The target is a phage tail assembly protein from Azospirillum, possibly just one domain of it.

Target sequence: MDNETQTQPDELVIELRKPVELTGKVYPELRLREPTCGEVAAAQKAGGGMVADIILVSLVSGVPKPAVEKIGYRDAKQAVDYLAGFM

Starting antibody Fv, numbered sequentially along each chain: VH: EVQLVESGGGLVQPGGSLRLSCAASGFSIRGRIMHWVRQAPGKGLEWVASIRAFFGSISYADSVKGRFTISADTSKNTAYLQMNSLRAEDTAVYYCARETKPRYDPEKNRYYRTIAYWGQGTLVTVSS VL: DIQMTQSPSSLSASVGDRVTITCRASQSFDDYVAWYQQKPGKAPKLLIYSDSNRQSGVPSRFSGSRSGTDFTLTISSLQPEDFATYYCQQSDFYPVTFGQGTKVEIK

Predicted structure:
Amino acid sequence: MDNETQTQPDELVIELRKPVELTGKVYPELRLREPTCGEVAAAQKAGGGMVADIILVSLVSGVPKPAVEKIGYRDAKQAVDYLAGFM
Amino acid sequence: EVQLVESGGGLVQPGGSLRLSCAASGFSIRGRIMHWVRQAPGKGLEWVASIRAFFGSISYADSVKGRFTISADTSKNTAYLQMNSLRAEDTAVYYCARETKPRYDPEKNRYYRTIAYWGQGTLVTVSS
Amino acid sequence: DIQMTQSPSSLSASVGDRVTITCRASQSFDDYVAWYQQKPGKAPKLLIYSDSNRQSGVPSRFSGSRSGTDFTLTISSLQPEDFATYYCQQSDFYPVTFGQGTKVEIK
């Protein structure tokens, strides 16, 4: 229900529909957890919208920002929705 | 109580401009996805644009790209639709709508969102 | 883009009838369909979300289901207040798309 707080899983593992490669390393998945206040602040300082989303996913997953930028939108949307559930 | 109230509709000539407002109450639009959806007389629903307020993620329907601009002012708790270069086919009732927060489906391990709240609509007529 | 094709475009029914409206997606997708009711001169009202869940305050006679790319809204026993136009909607892909609508009229 819109007005109810929902329980988030402690970790969300998203197996990417298309694994991402950066500098010879393959990232087949995202592993996400609740962000720290510092991570949220750093992402918001960098800008709004998709830029902040990409940075937050990168900080929380440990996947480099350039690799996160290559993730297909359907997978990225799921990551963003998980993280938004904490905020 | 959640309310969305659209305003700013009216009669305008082709090539003209209008700015629609969607005043929200009972919730903060900050972080929420707001939509504009239009309905031409006697026709079905057509999605126009979306914005995630404050964060600024924006999407448009192809039919309005380059002519319409969606925006939000979280301090006024209001979303806007600036409509430029209006055409006769833009004639419609314009609804403001809000999504729910993302909800988790543990069976599918997926999040979903739903457009759950709608305003009353504001009529835009584009006619010579 | 995902097109949502509703059938029938309109139907006539009597109070107490079982009514079935089908929405077919033009391609497979992982996300969910919502169903809306709209009465003349009014905004759409959410009935069903995530394929089969009723929104708060929606009577139990409304149900939704999914089989592959086919999504169904069923009204088990039509009531006078159910005469309206019904729309399905998907939002997994931008652009967000609605079915063209099904008008349910009094026979």
């Amino acid at each position: 229900m819109d007005n109810e707080t929902q329980t988030q899983p402690d970790e969300l593992v998203i197996e990417l529909r298309k694994p991402v490669e950066l500098t010879g390393k393959v990232y087949p998945e995202l592993r996400l957890r609740e962000p720290t206040c510092g991570e949220v602040a750093a992402a918001q300082k960098a800008g709004g919208g998709m830029v902040a989303d990409i940075i937050l996913v990168s900080l929380v997953s440990g996947v480099p920002k350039p690799a996160v930028e290559k993730i297909g939108y359907r997978d990225a949307k799921q990551a963003v929705d998980y993280l938004a559930g904490f905020m | 109580e959640v309310q969305l109230v659209e305003s700013g509709g009216g009669l305008v000539q082709p090539g003209g401009s209008l700015r629609l407002s969607c005043a929200a109450s009972g919730f903060s639009i900050r972080g929420r996805i707001m939509h504009w959806v239009r309905q031409a007389p006697g026709k079905g629903l057509e999605w126009v644009a979306s914005i995630r307020a404050f964060f600024g993620s924006i999407s448009y329907a192809d039919s309005v790209k380059g002519r319409f601009t969606i925006s939000a002012d979280t301090s006024k708790n209001t979303a806007y639709l600036q409509m430029n270069s209006l055409r006769a086919e833009d004639t419609a009732v314009y609804y403001c709508a809000r999504e729910t927060k993302p909800r988790y489906d543990p069976e599918k391990n997926r999040y979903y969102r739903t457009i759950a709240y709608w305003g009353q609509g504001t009529l835009v007529t584009v006619s010579s | 883009d995902i097109q949502m094709t509703q059938s029938p475009s309109s139907l006539s029914a009597s109070v107490g009838d079982r009514v079935t409206i089908t929405c077919r997606a033009s391609q497979s997708f992982d996300d969910y369909v919502a169903w809306y009711q709209q009465k003349p001169g009014k905004a759409p009202k959410l009935l069903i979300y995530s394929d089969s869940n009723r929104q708060s305050g929606v009577p139990s006679r409304f149900s939704g289901s999914r089989s592959g790319t086919d999504f169904t809204l069923t009204i088990s026993s039509l009531q006078p207040e159910d005469f309206a136009t019904y729309y399905c909607q998907q939002s997994d892909f931008y652009p967000v798309t609605f079915g063209q609508g099904t008008k349910v009229e009094i026979k």

Every structure and binding outcome here is computed rather than measured.

## Round 1: VH 31 and 100

Is the VH G31Y and T100P variant predicted to lose affinity?

Result: No, its predicted affinity rises. In CDR-H1, Tyr31 brushes target Met87, whereas glycine had no steady contact. In CDR-H3, Pro100 grazes target Asp2, as threonine did. VH Phe54 also settles against target Val40 and Gln44. Proline may stiffen the loop, but neither change can be credited alone. Both enter the working design.

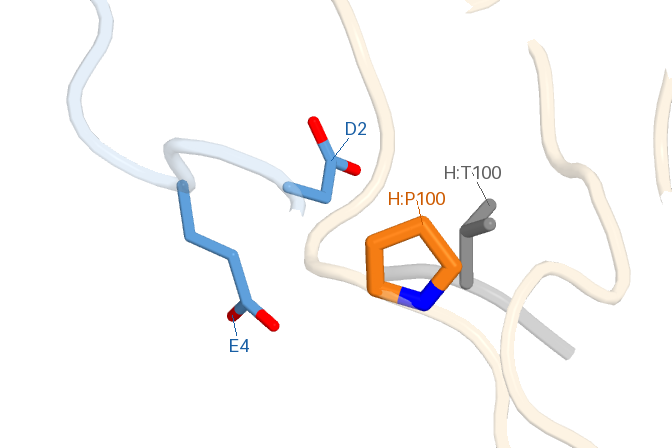
VH T100P near target Asp2 and Glu4, with the old side chain gray, the new one orange and target residues blue. Here and below, any dashes link polar atoms that lie close in one sampled model; only those that persist from model to model count as bonds in the text.

## Round 2: VH 56 and 57

What do VH G56D and S57Q do to predicted binding?

Result: They strengthen it. Both CDR-H2 positions previously only skimmed the target. Asp56 now makes a backbone-to-backbone hydrogen bond with target Gly49. Gln57 rests on that glycine and hydrogen-bonds to its backbone and to target Asp53. Glutamine's longer reach plausibly suits this exposed loop backbone, though the two contributions are not separated. Both changes are carried forward.

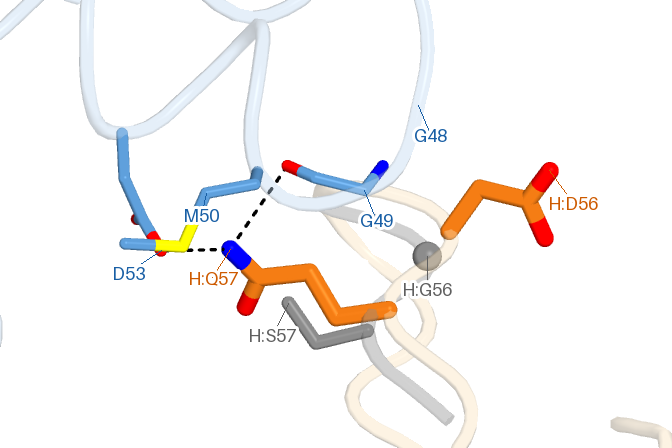
VH G56D and S57Q beside target Gly48, Gly49, Met50 and Asp53.

## Round 3: VH 26 and 55

Is the VH G26T and F55Y variant a predicted improvement or regression?

Result: A regression. In CDR-H2, Phe55 lay against target Ala43, Gln44, Ala52 and Met87. Tyrosine keeps the backbone bond to target Gly49 but trades that packing for target Asp53, perhaps because its hydroxyl suits the largely nonpolar patch poorly. In CDR-H1, Thr26 loses glycine's faint contact with target Met1 and Asp2. Either change could be responsible, and neither is kept.

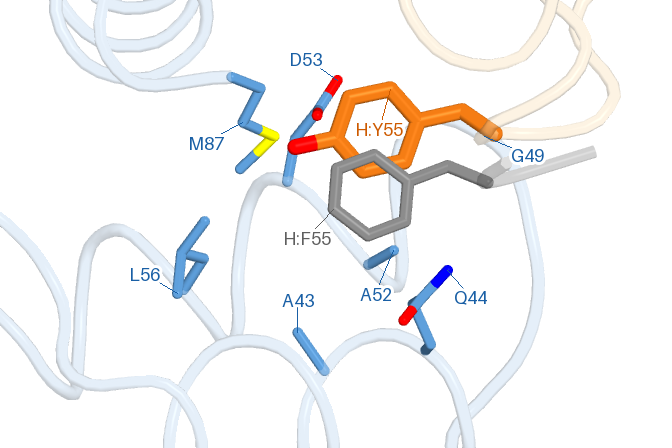
VH F55Y among target Ala43, Gln44, Gly49, Ala52, Asp53, Leu56 and Met87.

## Round 4: VH 109 and 110

Judge the VH N109F and R110Y variant: does predicted binding drop?

Result: Yes, it drops. Asn109 in CDR-H3 hydrogen-bonded to the backbone of target Val13, which a phenylalanine side chain cannot do; Phe109 merely grazes target Gln78. Tyr110 preserves arginine's packing on Gln78 and removes a positive charge near target Arg17. That relief may be outweighed by the lost bond. Both changes are dropped.

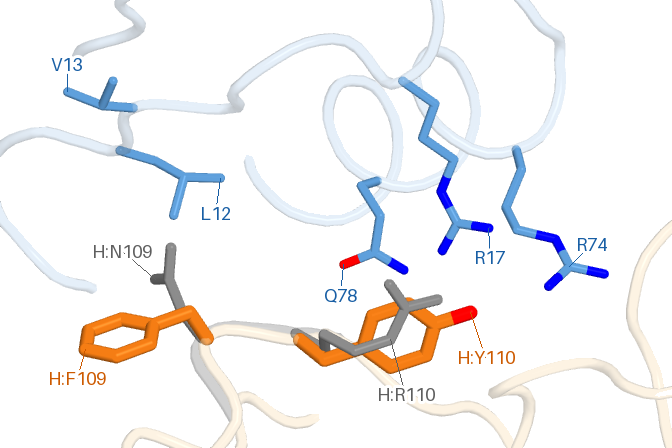
VH N109F and R110Y near target Leu12, Val13, Arg17, Arg74 and Gln78.

## Round 5: VH 111 and VL 30

Are VH Y111G and VL D30E predicted to strengthen binding?

Result: No, predicted binding gets much weaker. Tyr111 in CDR-H3 nestled among target Gln8, Leu12, Asp81 and Tyr82, hydrogen-bonding to Gln8 and, through its backbone, to target Gln78. Glycine retains none of this. In CDR-L1, Glu30 keeps the salt bridge to target Arg17 and adds one to target Arg74, so the missing ring is the likelier cause. The working design stands.

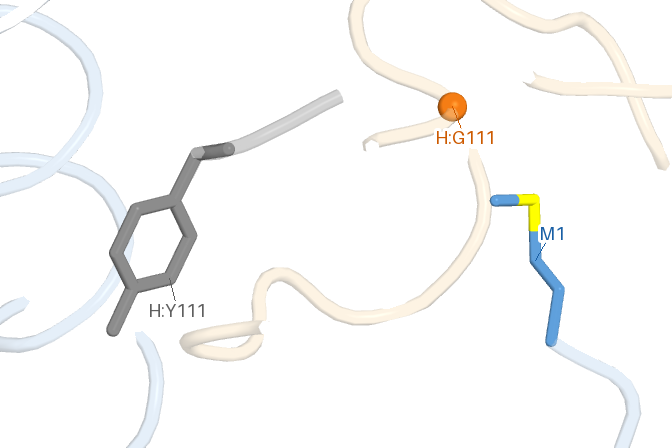
VH Y111G, with the old binder laid onto the new pose and target Met1 drawn.

## Round 6: VH 52

Does the VH R52Y variant lose affinity in the model?

Result: Yes, modelled affinity falls. Arg52 in CDR-H2 made only light contact with target Asp53, Val80, Ala84 and Met87. Tyrosine packs against Val80, but nearby VH Phe55 slips off target Ala43 and Gln44. Arginine may help position the loop, or offer a useful charge near Asp53, with which it formed a salt bridge in the starting design. Arg52 stays.

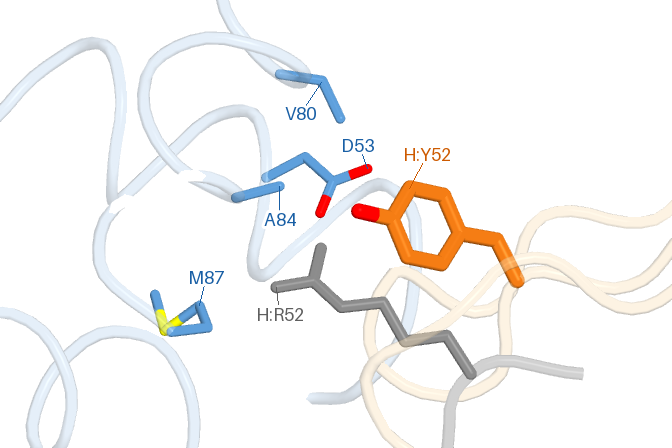
VH R52Y with target Asp53, Val80, Ala84 and Met87.

## Round 7: VH 52

What does VH R52I do to computed binding?

Result: It weakens it sharply. Isoleucine loses arginine's light contacts and makes no lasting ones. As with tyrosine, VH Phe55 leaves target Ala43 and Gln44, and VH Arg32 loses its bond to the backbone of target Met87. Both replacements remove the charge, and the shorter, branched isoleucine may fare worse because it offers no packing in return. It is discarded.

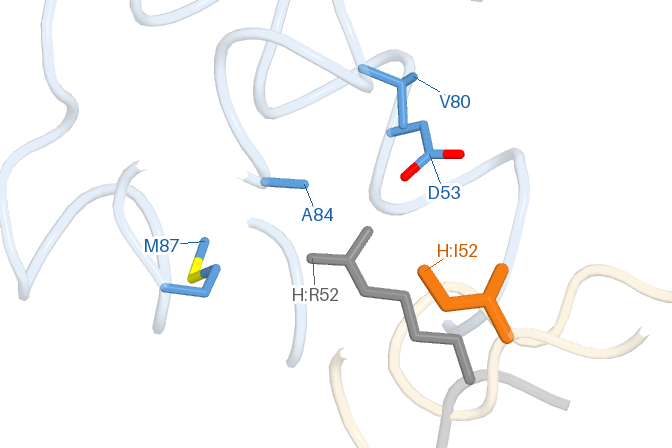
VH R52I with target Asp53, Val80, Ala84 and Met87.

## Round 8: VH 27 and 111

Do VH F27E and Y111R bring a predicted improvement or a regression?

Result: A large regression. Phe27 in CDR-H1 leaned on target Asp2; glutamate makes no steady contact and may be repelled by that acid. Arg111 retains tyrosine's contacts with target Gln8, Asp81 and Tyr82, but loses target Leu12 and the backbone bond to target Gln78. A flexible chain may fill this site less well than a ring, although the blame cannot be divided. Neither change is adopted.

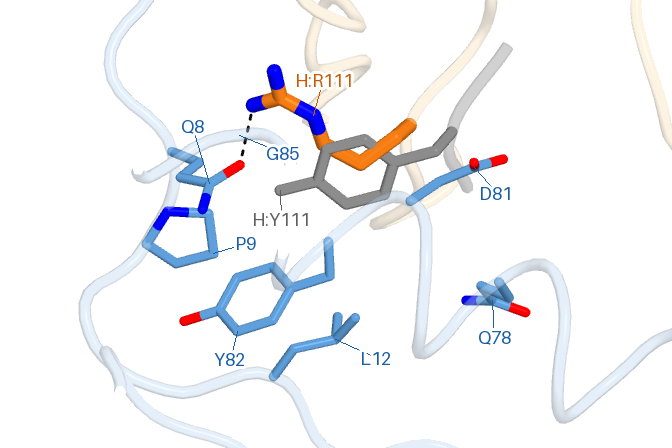
VH Y111R among target Gln8, Pro9, Leu12, Gln78, Asp81, Tyr82 and Gly85.

## Round 9: VH 104 and VL 31

Judge the VH Y104M and VL D31L variant: is binding expected to drop?

Result: Yes, a drop is predicted. Tyr104 in CDR-H3 lay against target Pro9, a common pairing of rings, while methionine only brushes target Gln6, Pro9 and Leu12. In CDR-L1, leucine gives up Asp31's salt bridge to target Lys77. Either loss could matter, and the working design keeps both original residues.

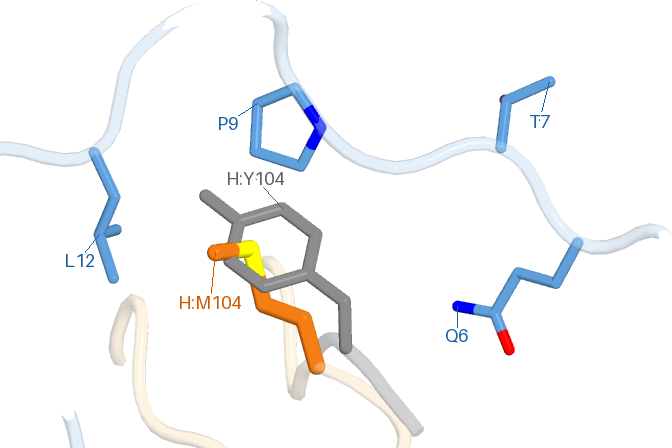
VH Y104M near target Gln6, Thr7, Pro9 and Leu12.

## Round 10: VH 56 and 100

Do VH D56G and P100T strengthen predicted binding?

Result: No, it gets weaker. Each undoes one change from an earlier pair. Gly56 lacks aspartate's backbone bond to target Gly49, and VH Gln57 loses its bond there too. Thr100 only skims target Asp2 and Glu4, whereas proline packed against Glu4. At least one of Asp56 and Pro100 therefore appears useful, possibly by restraining its loop. Both remain.

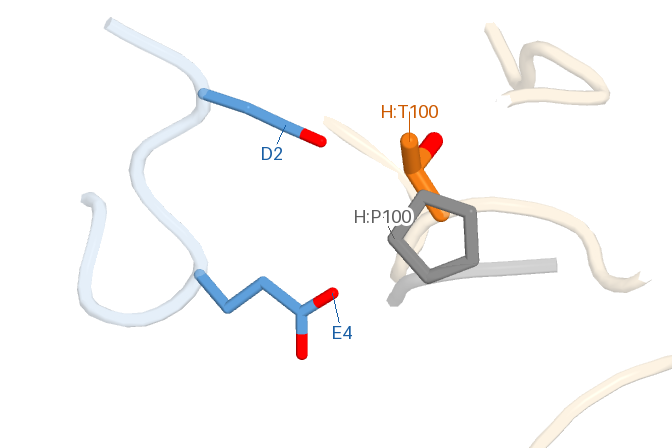
VH P100T beside target Asp2 and Glu4.

## Round 11: VH 55 and 113

Is the VH F55Y and R113K variant expected to lose affinity?

Result: Yes, the predicted loss is large. Tyr55 again abandons target Ala43, Gln44 and Met87, lying instead against target Gly49, Ala52 and Asp53. In CDR-H3, Lys113 preserves the salt bridge to target Asp81 but not arginine's packing on it. The repeated shift casts suspicion on Tyr55, though it has not been tested alone. Neither change is kept.

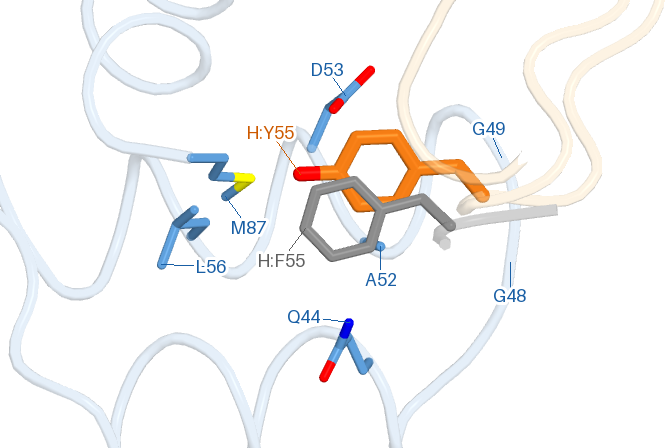
VH F55Y with target Gln44, Gly48, Gly49, Ala52, Asp53, Leu56 and Met87.

## Round 12: VH 111

What is VH Y111Q predicted to do to binding?

Result: It weakens binding in the model. Glutamine still meets target Asp81 and Tyr82, but loses tyrosine's contacts with target Gln8, Leu12 and Gln78. VH Arg113 also loses its salt bridge to Asp81. This lone change supports the inference that Tyr111 matters, probably by spanning the target's N-terminal segment and C-terminal helix. Tyrosine stays.

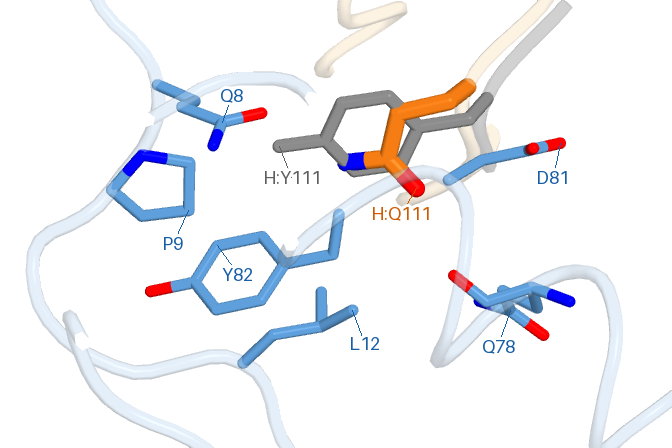
VH Y111Q among target Gln8, Pro9, Leu12, Gln78, Asp81 and Tyr82.

## Round 13: VH 98 and 113

In predicted binding, is the VH R98K and R113K variant an improvement or a regression?

Result: A regression. Arg98 in CDR-H3 formed salt bridges with target Asp2 and Glu4, and lysine holds neither. Lys113 this time keeps both the packing and the salt bridge at target Asp81. That points toward position 98, where arginine's longer, forked side chain may be needed to reach both acids. Both arginines are retained.

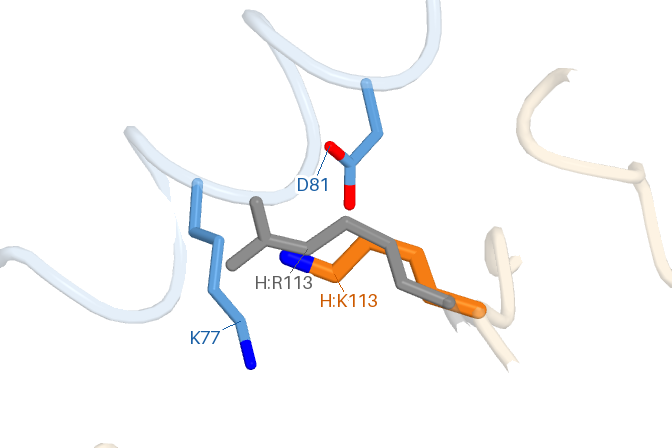
VH R113K beside target Lys77 and Asp81.

## Round 14: VH 55

Judge the VH F55L variant: does modelled binding drop?

Result: Yes, it drops. Leucine keeps the backbone bond to target Gly49 and packing on target Gln44 and Ala52, but misses target Ala43 and Met87. Alongside the tyrosine variants, this suggests that the patch prefers a broad ring without a polar tip. Phe55 remains.

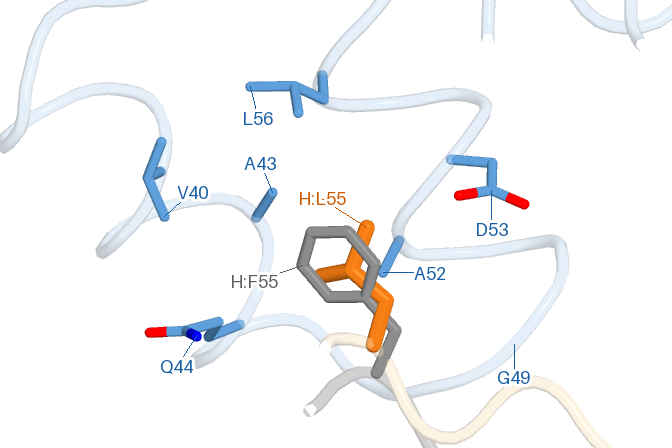
VH F55L among target Val40, Ala43, Gln44, Gly49, Ala52, Asp53 and Leu56.

## Round 15: VH 104

Is VH Y104W computed to strengthen binding?

Result: No, computed binding gets far weaker. Tryptophan leaves target Pro9 for target Leu12 and makes a backbone bond to target Gln6. Meanwhile, VH Pro102 loses its bond to Gln6, and VH Asn109 its bond to target Val13. The larger ring may displace CDR-H3; like methionine, it fails to reproduce tyrosine's fit against Pro9. The change is discarded.

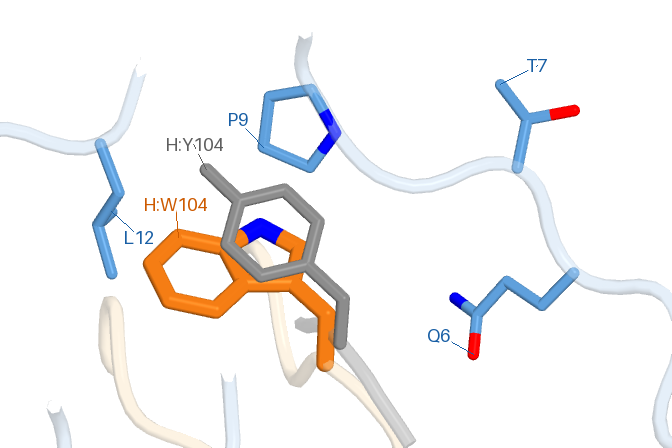
VH Y104W near target Gln6, Thr7, Pro9 and Leu12.

## Round 16: VH 54

Does the VH F54L variant lose predicted affinity?

Result: No, it is predicted to gain affinity. Phe54 in CDR-H2 rested on target Val40 and Gln44, and leucine keeps only Val40. VH Arg30 now hydrogen-bonds to Gln44, while VH Phe55 exchanges target Met87 for Leu56. The smaller hydrophobic side chain may give its neighbours room to settle. Leu54 joins the working design.

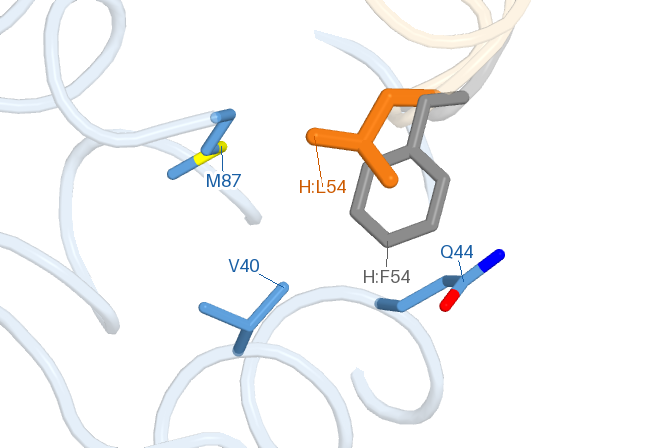
VH F54L with target Val40, Gln44 and Met87.

## The resulting design

The best design overall carries VH G31Y, F54L, G56D, S57Q and T100P. It is predicted to bind far better than the starting antibody, with moderate confidence in the modelled interface.

Final sequence: VH: EVQLVESGGGLVQPGGSLRLSCAASGFSIRYRIMHWVRQAPGKGLEWVASIRALFDQISYADSVKGRFTISADTSKNTAYLQMNSLRAEDTAVYYCAREPKPRYDPEKNRYYRTIAYWGQGTLVTVSS VL: DIQMTQSPSSLSASVGDRVTITCRASQSFDDYVAWYQQKPGKAPKLLIYSDSNRQSGVPSRFSGSRSGTDFTLTISSLQPEDFATYYCQQSDFYPVTFGQGTKVEIK

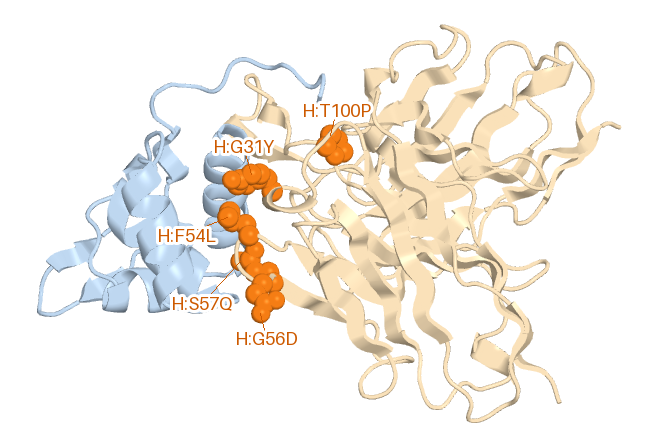
The final complex, with the target pale blue, the binder pale orange and side chains that differ from the start as orange spheres.

## What this target wants

Along the target's N-terminal segment and C-terminal helix, the predictions favor tyrosines at VH 104 and 111, the first against target Pro9 and the second spanning target Gln8, Leu12, Asp81 and Tyr82. Around target Val40, Ala43, Ala52 and Leu56, they favor hydrophobic side chains of particular sizes: leucine at VH 54 and phenylalanine at VH 55. Arginine is preferred at VH 52 despite its light contacts.

Evidence from paired changes is less certain. It favors VH Arg98 facing target Asp2 and Glu4, VH Arg113 at target Asp81, VH Asn109 at the backbone of target Val13, and VH Asp56 and Gln57 at target Gly49. VH Tyr31 and Pro100 arrived together in a predicted gain. VL Asp30 supplies a salt bridge to target Arg17, though its value is not isolated.

The predictions argue against replacing VH Tyr111, putting tryptophan at VH 104, shrinking VH Phe55 or giving it a hydroxyl, and swapping VH Arg52 for tyrosine or isoleucine. They also caution against assuming that lysine can stand in for arginine, or that a larger side chain will pack better.